Substitutions in a nanobody designed against a DinB-like protein

The target was a bacterial protein containing a DinB-like domain. Its binding site combined a helical surface with neighbouring loops, presenting a mixture of hydrophobic and charged side chains. All structures and binding effects described here were computed, and none was measured.

Target sequence: MSDIALFRVLLLHIGAIRQTVSRFSCYFGEMEPWLSGTLTGVHPVPRAVLHCFEQARADLDSWTAGLTPEQLWARPLGLGPAGFHIRHAARSIDRLFTYVQGGLLDEAQMHLLGTEMEAGASREELLDEFGRVTGRVSEQLRALDPAKLEEARGVGRKQLPSTVAGLLIHIAEHTQRHVGEAIVTVRVLKAL

Starting nanobody, 118 residues: EVQLQESGGGLVQAGGSLRLSCAASGSTSSILRMGWYRQAPGKQREVVAVIFDSGSTKYVDSVKGRFTISRDNAKNTVYLQMNSLKPEDTAVYYCNVIVDDPYPYAEWGKGTLVTVSS

Computed backbone of the complex, before any changes:
């Protein structure tokens, strides 16, 4: 039975349907960015990355609300800390975008990589760093010349073959992977 | 893959010296940076000194002038010469490398204990 059909049936039996109506209202009221009809002036590939950043930030805002640094850096059941995944996602976006631009990592980026596991950052510090990195990269994506999307790029010192478009898709994939790991870690933490 | 092996830790009196070594093996041509971190009892792990493949170095302020990081590229080994040691230098010292293979990541040694007695 479809959720729409169930919803209409329950409306006819008012007393018991408030929970079902609430679920449908939440479902229909929370439009995911990729379905929003926004950013139509941006090429579909960088647009998808921009929508990925919007979704990632919304998920992080929601799932980390009220968490202390102790909770963010806990390792429930031996999982990597949620704080690590948030930080790693942000710093990986920065590093991967360096490859989009045809560069190699600099000393500051290597220092930041080496400190990803240092515990103690607050929710505000982690989300601020995520917002700064995604904001800066988003400005570059809005200005990206679409003719560059098929250009070859080397990844790392080995110069493994990729493209501008391939790296952009990987940025979105990698970001959502680590946001998902952060969410699961928070859910495990709250269930214990 | 890169494997790290620390050595050189031990017990030393205040004012004394120790030299830590960390030998890297495996895919060592991909190492971008080597360094030392430390963790004192009840404290967060902190950076002590790093050396980049460019030869550039950085130190935490509390060790400047007392500790020297150096690198033997032929042996893929990083050293930390620790002079004028103080009791507050007591910690587990961890070797760290940044490896770019195929992506950048950090690799850590298991640590070596340095105890500075007063």
């Amino acid at each position: 039975m479809s959720d729409i059909a169930l919803f209409r049936v329950l409306l006819l039996h008012i007393g018991a349907i408030r929970q079902t109506v609430s679920r449908f209202s939440c479902y229909f009221g929370e439009m995911e960015p990729w379905l929003s009809g926004t950013l139509t002036g941006v090429h579909p590939v960088p647009r998808a990355v921009l929508h990925c950043f919007e979704q990632a930030r919304a998920d992080l805002d929601s799932w980390t609300a009220g968490l202390t640094p102790e909770q963010l850096w806990a390792r429930p059941l031996g999982l990597g800390p949620a704080g690590f995944h948030i930080r790693h996602a942000a710093r990986s976006i920065d590093r991967l975008f360096t490859y989009v631009q045809g560069g190699l990592l600099d000393e500051a980026q290597m220092h930041l990589l080496g400190t990803e596991m240092e515990a103690g950052a607050s929710r505000e510090e982690l989300l601020d760093e995520f917002g700064r990195v995604t904001g800066r990269v988003s400005e570059q994506l809005r200005a990206l010349d679409p003719a560059k999307l098929e250009e070859a790029r080397g990844v790392g010192r080995k110069q493994l073959p990729s493209t501008v478009a391939g790296l952009l898709i990987h940025i979105a994939e990698h970001t959502q992977r680590h946001v998902g790991e952060a969410i699961v870690t928070v859910r495990v933490l709250k269930a214990l | 893959e890169v494997q790290l092996q620390e050595s050189g830790g031990g017990l030393v009196q205040a004012g004394g010296s120790l030299r830590l070594s960390c030998a890297a093996s495996g895919s060592t041509s991909s190492i971008l940076r080597m360094g030392w971190y430390r963790q004192a009892p009840g404290k967060q792990r902190e950076v002590v000194a790093v050396i980049f493949d460019s030869g550039s170095t950085k130190y935490v302020d509390s060790v400047k002038g007392r500790f020297t990081i150096s690198r033997d590229n032929a042996k893929n080994t990083v050293y930390l010469q620790m002079n004028s040691l103080k009791p507050e230098d007591t910690a587990v010292y961890y070797c760290n490398v940044i490896v770019d293979d195929p992506y950048p990541y950090a690799e850590w040694g298991k640590g070596t204990l340095v105890t500075v007695s007063s």

Residues were numbered sequentially along each chain, without an antibody numbering scheme. In the starting model, the binder's CDR1 and CDR2 loops met target Glu107, Met110 and Arg157, while CDR3 reached Tyr99, Leu105, Leu113 and the Gly156 to Lys158 loop of the target. Each round made one substitution in the baseline, the best binder up to that point.

Round 1. Valine in place of Ile98, in CDR3, was predicted to boost binding greatly. Both side chains rested against target Leu113, but new contacts appeared elsewhere. Binder Arg33 packed against and hydrogen-bonded to target His111, and binder Tyr37 met target Glu118. Valine is one carbon smaller, which may have let the nanobody settle more closely against the helix. Val98 entered the baseline.

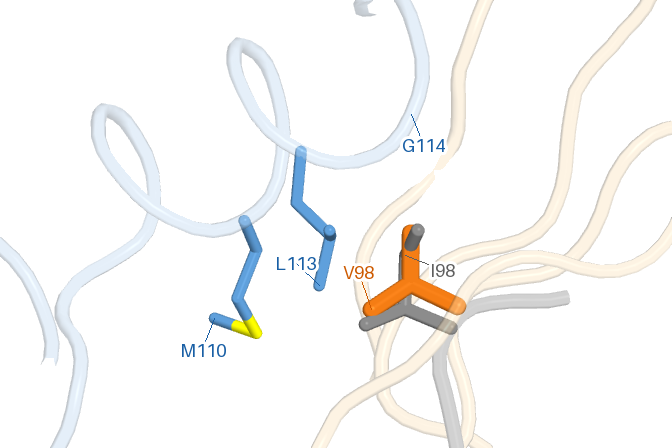
Valine in place of Ile98 near target Met110, Leu113 and Gly114, with the old side chain in gray, the new one in orange and target residues in blue. Only one of the repeated predictions is pictured each time, with dashes for its possible hydrogen bonds; the text follows the consensus of the predictions, so the two can differ.

Round 2. With methionine in place of Asp100, in CDR3, the design came out far behind in the prediction. The aspartate had lain against target Gly156 and Arg157 and hydrogen-bonded to the Arg157 backbone. The variant could not be placed reliably on the target. A long, nonpolar side chain was probably a poor stand-in for a short hydrogen-bond acceptor at this loop. The baseline stood.

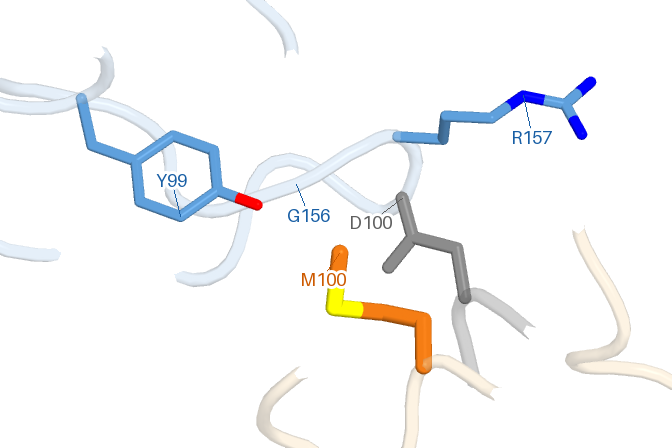
Methionine in place of Asp100, with target Tyr99, Gly156 and Arg157.

Round 3. Leucine in place of Ala106, also in CDR3, was predicted to be very damaging. Alanine had only grazed target Leu113 and Gly114, and with leucine no dependable bound arrangement emerged. The light contact may have marked a gap with room for little more than a methyl group. Alanine was retained.

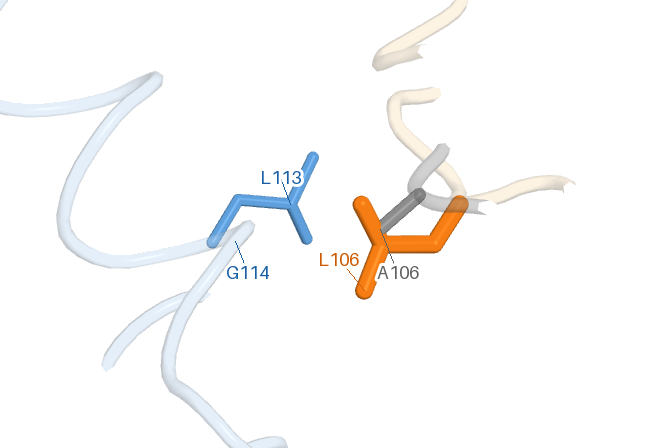
Leucine in place of Ala106, beside target Leu113 and Gly114.

Round 4. For isoleucine in place of Asp101, in CDR3, the predicted effect was strongly negative. A salt bridge to target Lys158 gave way to simple packing against that lysine. Binder Ser29 picked up a hydrogen bond to Lys158, while binder Tyr37 lost contact with target Glu118. The new contacts apparently could not replace the charge pairing, and Asp101 stayed.

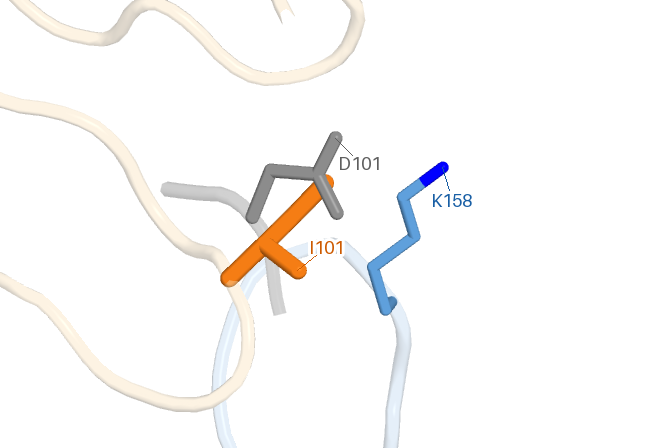
Isoleucine in place of Asp101, next to target Lys158.

Round 5. Threonine in place of Ala106 was predicted to diminish binding. It packed against target Leu113, which alanine had only brushed, so a firmer contact was not enough to help. Threonine cost less than the larger leucine had, consistent with limited space at this position. The baseline was unchanged.

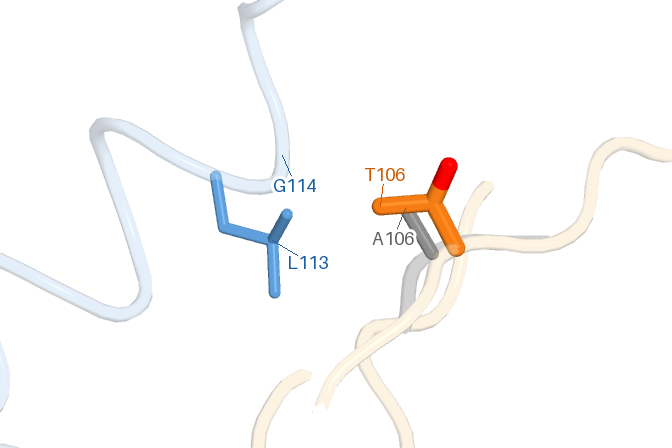
Threonine in place of Ala106, beside target Leu113 and Gly114.

Round 6. Glutamate in place of Phe52, in CDR2, came out far behind in the prediction. The ring had covered target Glu107 and Met110, and without it the modelled complex became uncertain. Glutamate removed a broad nonpolar surface and would have brought a negative charge close to Glu107, either of which could have contributed. Phe52 was kept.

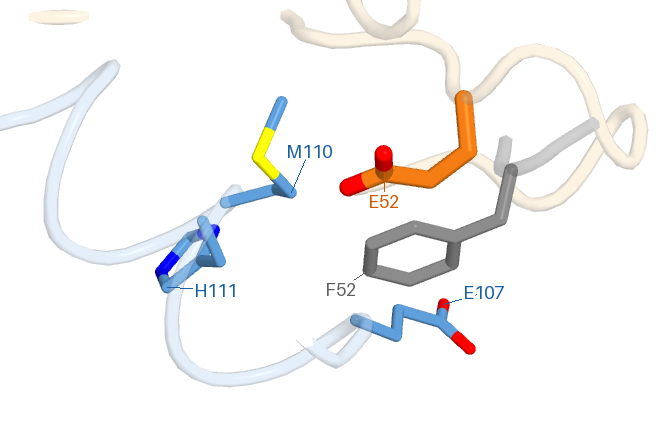
Glutamate in place of Phe52, with target Glu107, Met110 and His111.

Round 7. Glutamine in place of Lys58, in CDR2, was predicted to be advantageous. Lysine had made no lasting contact, whereas glutamine hydrogen-bonded to target His111. Binder Phe52 also reached His111, binder Ala106 settled against target Gly114, and framework Arg45 formed a salt bridge with target Glu118. Binder Tyr37 lost its contact with Glu118, and binder Ser54 its hydrogen bond to target Glu107. A neutral amide, able to donate and accept hydrogen bonds, plausibly suited the histidine better than a positive charge did. Gln58 joined Val98 in the baseline.

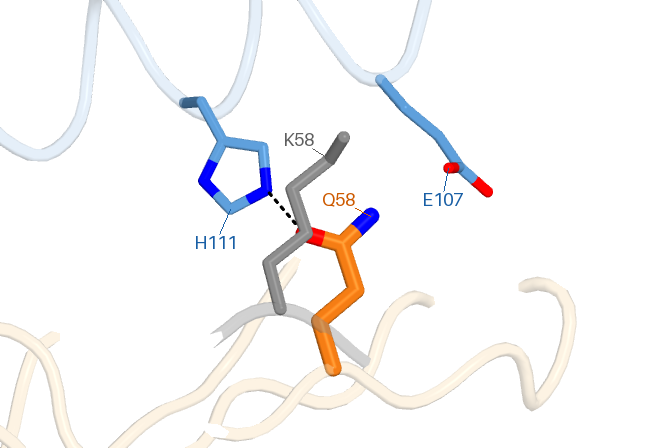
Glutamine in place of Lys58, near target Glu107 and His111.

Round 8. Leucine in place of Tyr103, in CDR3, was predicted to be tolerated, with essentially no change in binding. Tyrosine had no persistent partner on the target, and leucine only skimmed target Val155 and His170. The position seemed to lie at the margin of the interface. The substitution was not carried forward.

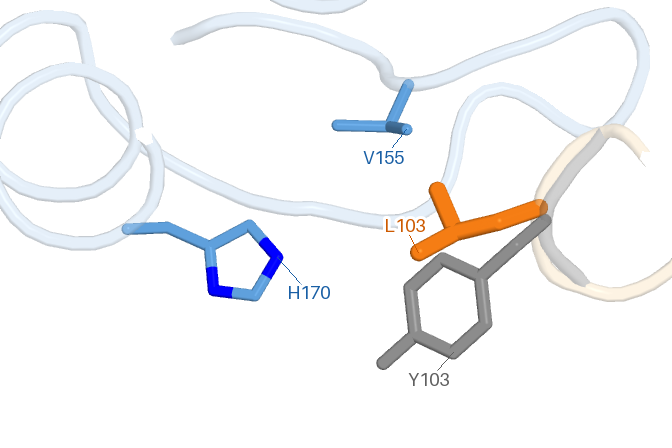
Leucine in place of Tyr103, with target Val155 and His170.

Round 9. Serine in place of Asn96, in CDR3, was predicted to diminish binding sharply. Asparagine had hydrogen-bonded to the backbone of target Gly114, which the shorter serine apparently could not reach. Binder Tyr37 took up a bond to that backbone and touched target Glu118, and binder Ser54 regained its bond to target Glu107. However, the Arg45 salt bridge disappeared, as did the packing of binder Val50 and Phe52 against target His111. The asparagine may have helped hold the wider interface in register, and it was retained.

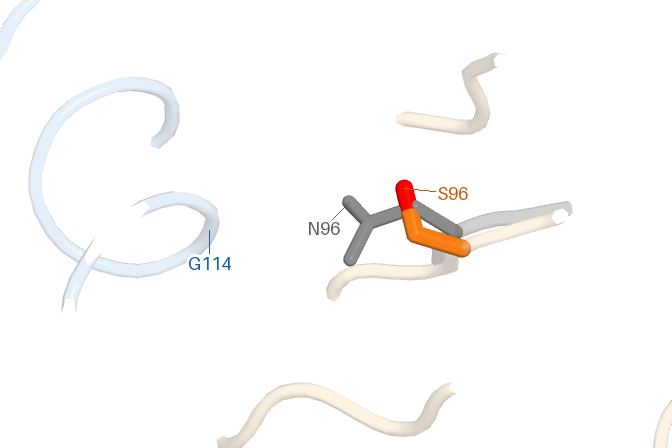
Serine in place of Asn96, near target Gly114.

Round 10. With lysine in place of Ser54, in CDR2, the predicted effect was negative. Serine had lightly touched target Glu107, but lysine found no stable partner despite its complementary charge. As in round 9, binder Tyr37 engaged target Gly114 and Glu118, while binder Arg45 lost its salt bridge and binder Val50 and Phe52 left target His111. The local contacts did not explain this shift. Ser54 remained.

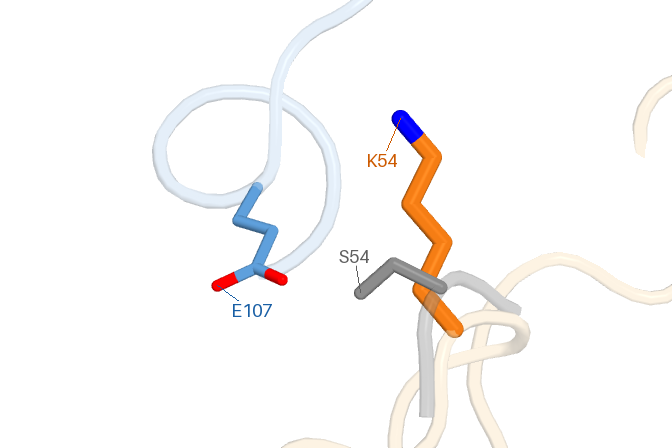
Lysine in place of Ser54, near target Glu107.

Round 11. Isoleucine in place of Val98, restoring the original residue, was predicted to be highly damaging. Contact with target Leu113 persisted, but binder Arg33 lost both its packing and its hydrogen bond with target His111, and binder Arg45 lost its salt bridge to target Glu118. Only the bond from binder Ser54 to target Glu107 was gained. This mirrored round 1, again suggesting that one extra carbon altered how the nanobody sat. Valine stayed.

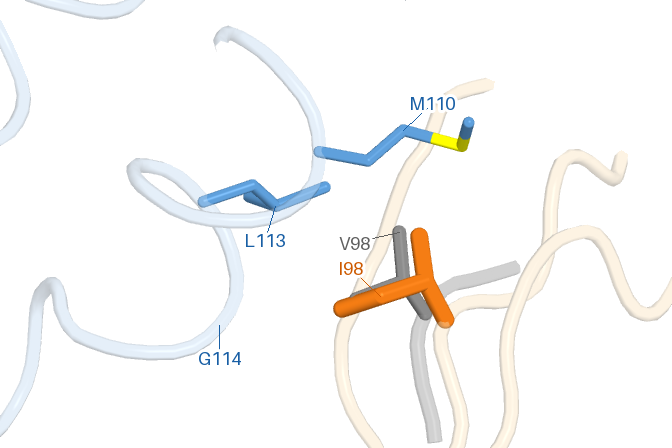
Isoleucine in place of Val98, with target Met110, Leu113 and Gly114.

Round 12. Arginine in place of Asp100 fell far behind in the prediction. The aspartate had touched target Gly156 and bonded to the backbone of target Arg157, whereas the variant gave no trustworthy binding geometry. Like methionine, arginine is long and lacks the carboxylate, which probably mattered most. It also added positive charge beside target Arg157 and Lys158. Asp100 was kept.

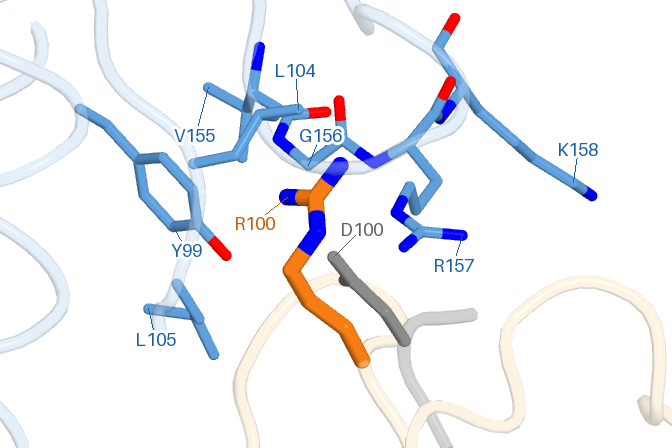
Arginine in place of Asp100, with the variant laid onto the earlier design's pose among target Tyr99, Leu104, Leu105, Val155, Gly156, Arg157 and Lys158.

Round 13. Arginine in place of Ser30, in CDR1, left predicted binding about the same. Serine had grazed target Arg157 and Lys158, while arginine packed against Arg157. Binder Ser54 gained a hydrogen bond to target Glu107, but binder Val50, Phe52 and Gln58 all lost contact with target His111. The gains and losses may have cancelled, and the baseline kept its serine.

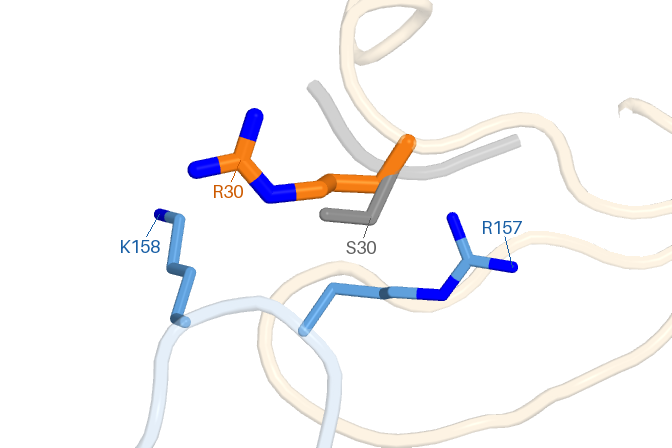
Arginine in place of Ser30, beside target Arg157 and Lys158.

Round 14. Methionine in place of Arg33, in CDR1, came out ahead in the prediction. It preserved packing against target Met110 and His111 but gave up the hydrogen bond to His111, and binder Pro104 lost contact with target Tyr99. Contacts alone did not account for the gain. One possibility was that methionine filled this partly hydrophobic spot without the cost of shielding a charge from water. Met33 was added to the baseline.

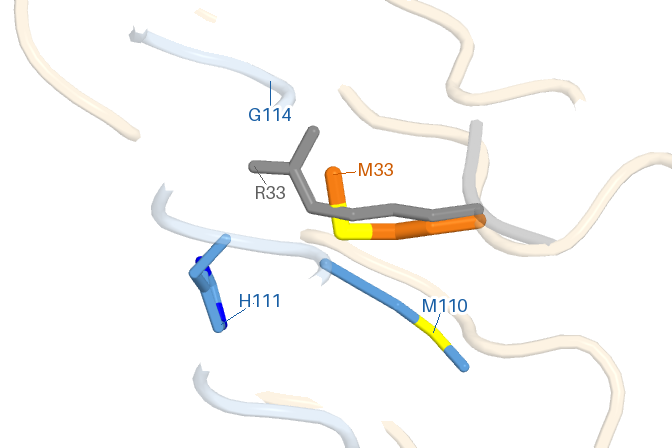
Methionine in place of Arg33, with target Met110, His111 and Gly114.

Round 15. Tyrosine in place of Phe52 was predicted to diminish binding. The ring still lay against target Glu107 and Met110 but no longer reached target His111. Binder Val50 also left His111, and binder Gln58 lost its hydrogen bonds to Glu107 and His111. Renewed contacts from binder Ser54 to Glu107 and from binder Pro104 to target Tyr99 did not compensate. Together with the glutamate result, this suggested a preference for a wholly nonpolar side chain here. Phenylalanine was retained.

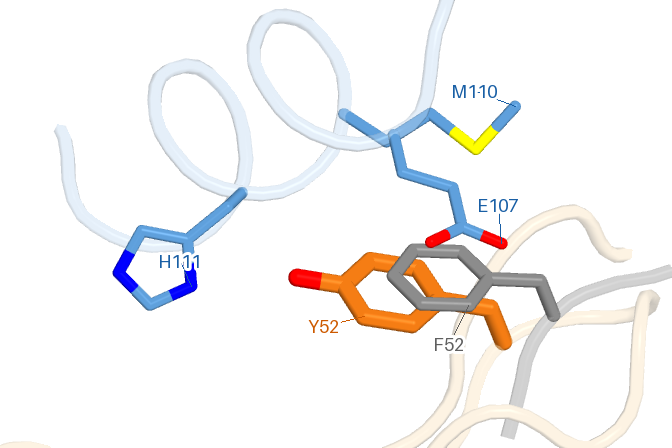
Tyrosine in place of Phe52, with target Glu107, Met110 and His111.

The best design overall was the one from round 14, carrying Met33, Gln58 and Val98. It came out far ahead of the starting nanobody in the prediction, with a confidently modelled interface.

Final sequence: EVQLQESGGGLVQAGGSLRLSCAASGSTSSILMMGWYRQAPGKQREVVAVIFDSGSTQYVDSVKGRFTISRDNAKNTVYLQMNSLKPEDTAVYYCNVVVDDPYPYAEWGKGTLVTVSS

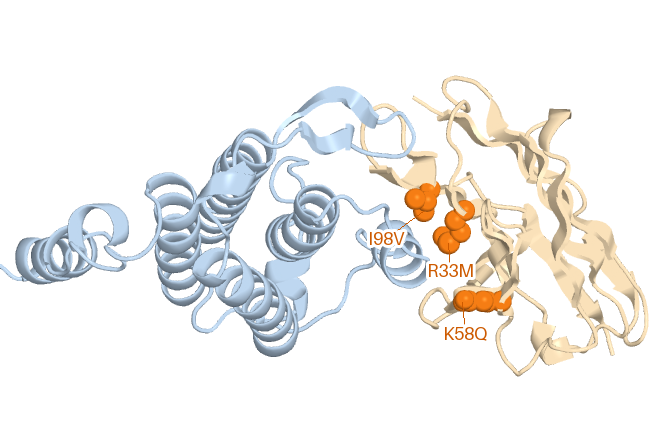
The whole final complex, with the target in pale blue, the binder in pale orange and the side chains that differ from the start as orange spheres.

Against this target, the predictions favored nonpolar cover over Met110 and His111, supplied by binder Leu32, Met33, Val50 and Phe52, with a neutral amide at binder position 58 bonding to target Glu107 and His111. Near target Leu113 and Gly114, they favored small side chains, valine at binder position 98 and alanine at 106, along with Asn96 to reach the Gly114 backbone. The target's basic loop was best met by acids, with binder Asp100 at the Arg157 backbone and Asp101 paired with Lys158. Binder Asp53 and Arg45, neither of which was varied, added salt bridges to target Arg157 and Glu118.

The changes to avoid, according to the predictions, were extra bulk at binder positions 98 and 106, long side chains in place of Asp100, loss of the acid at 101, a shorter residue at 96, polar groups at 52 and lysine at 54. Binder positions 30 and 103 each accepted the one substitution tried, with no predicted benefit.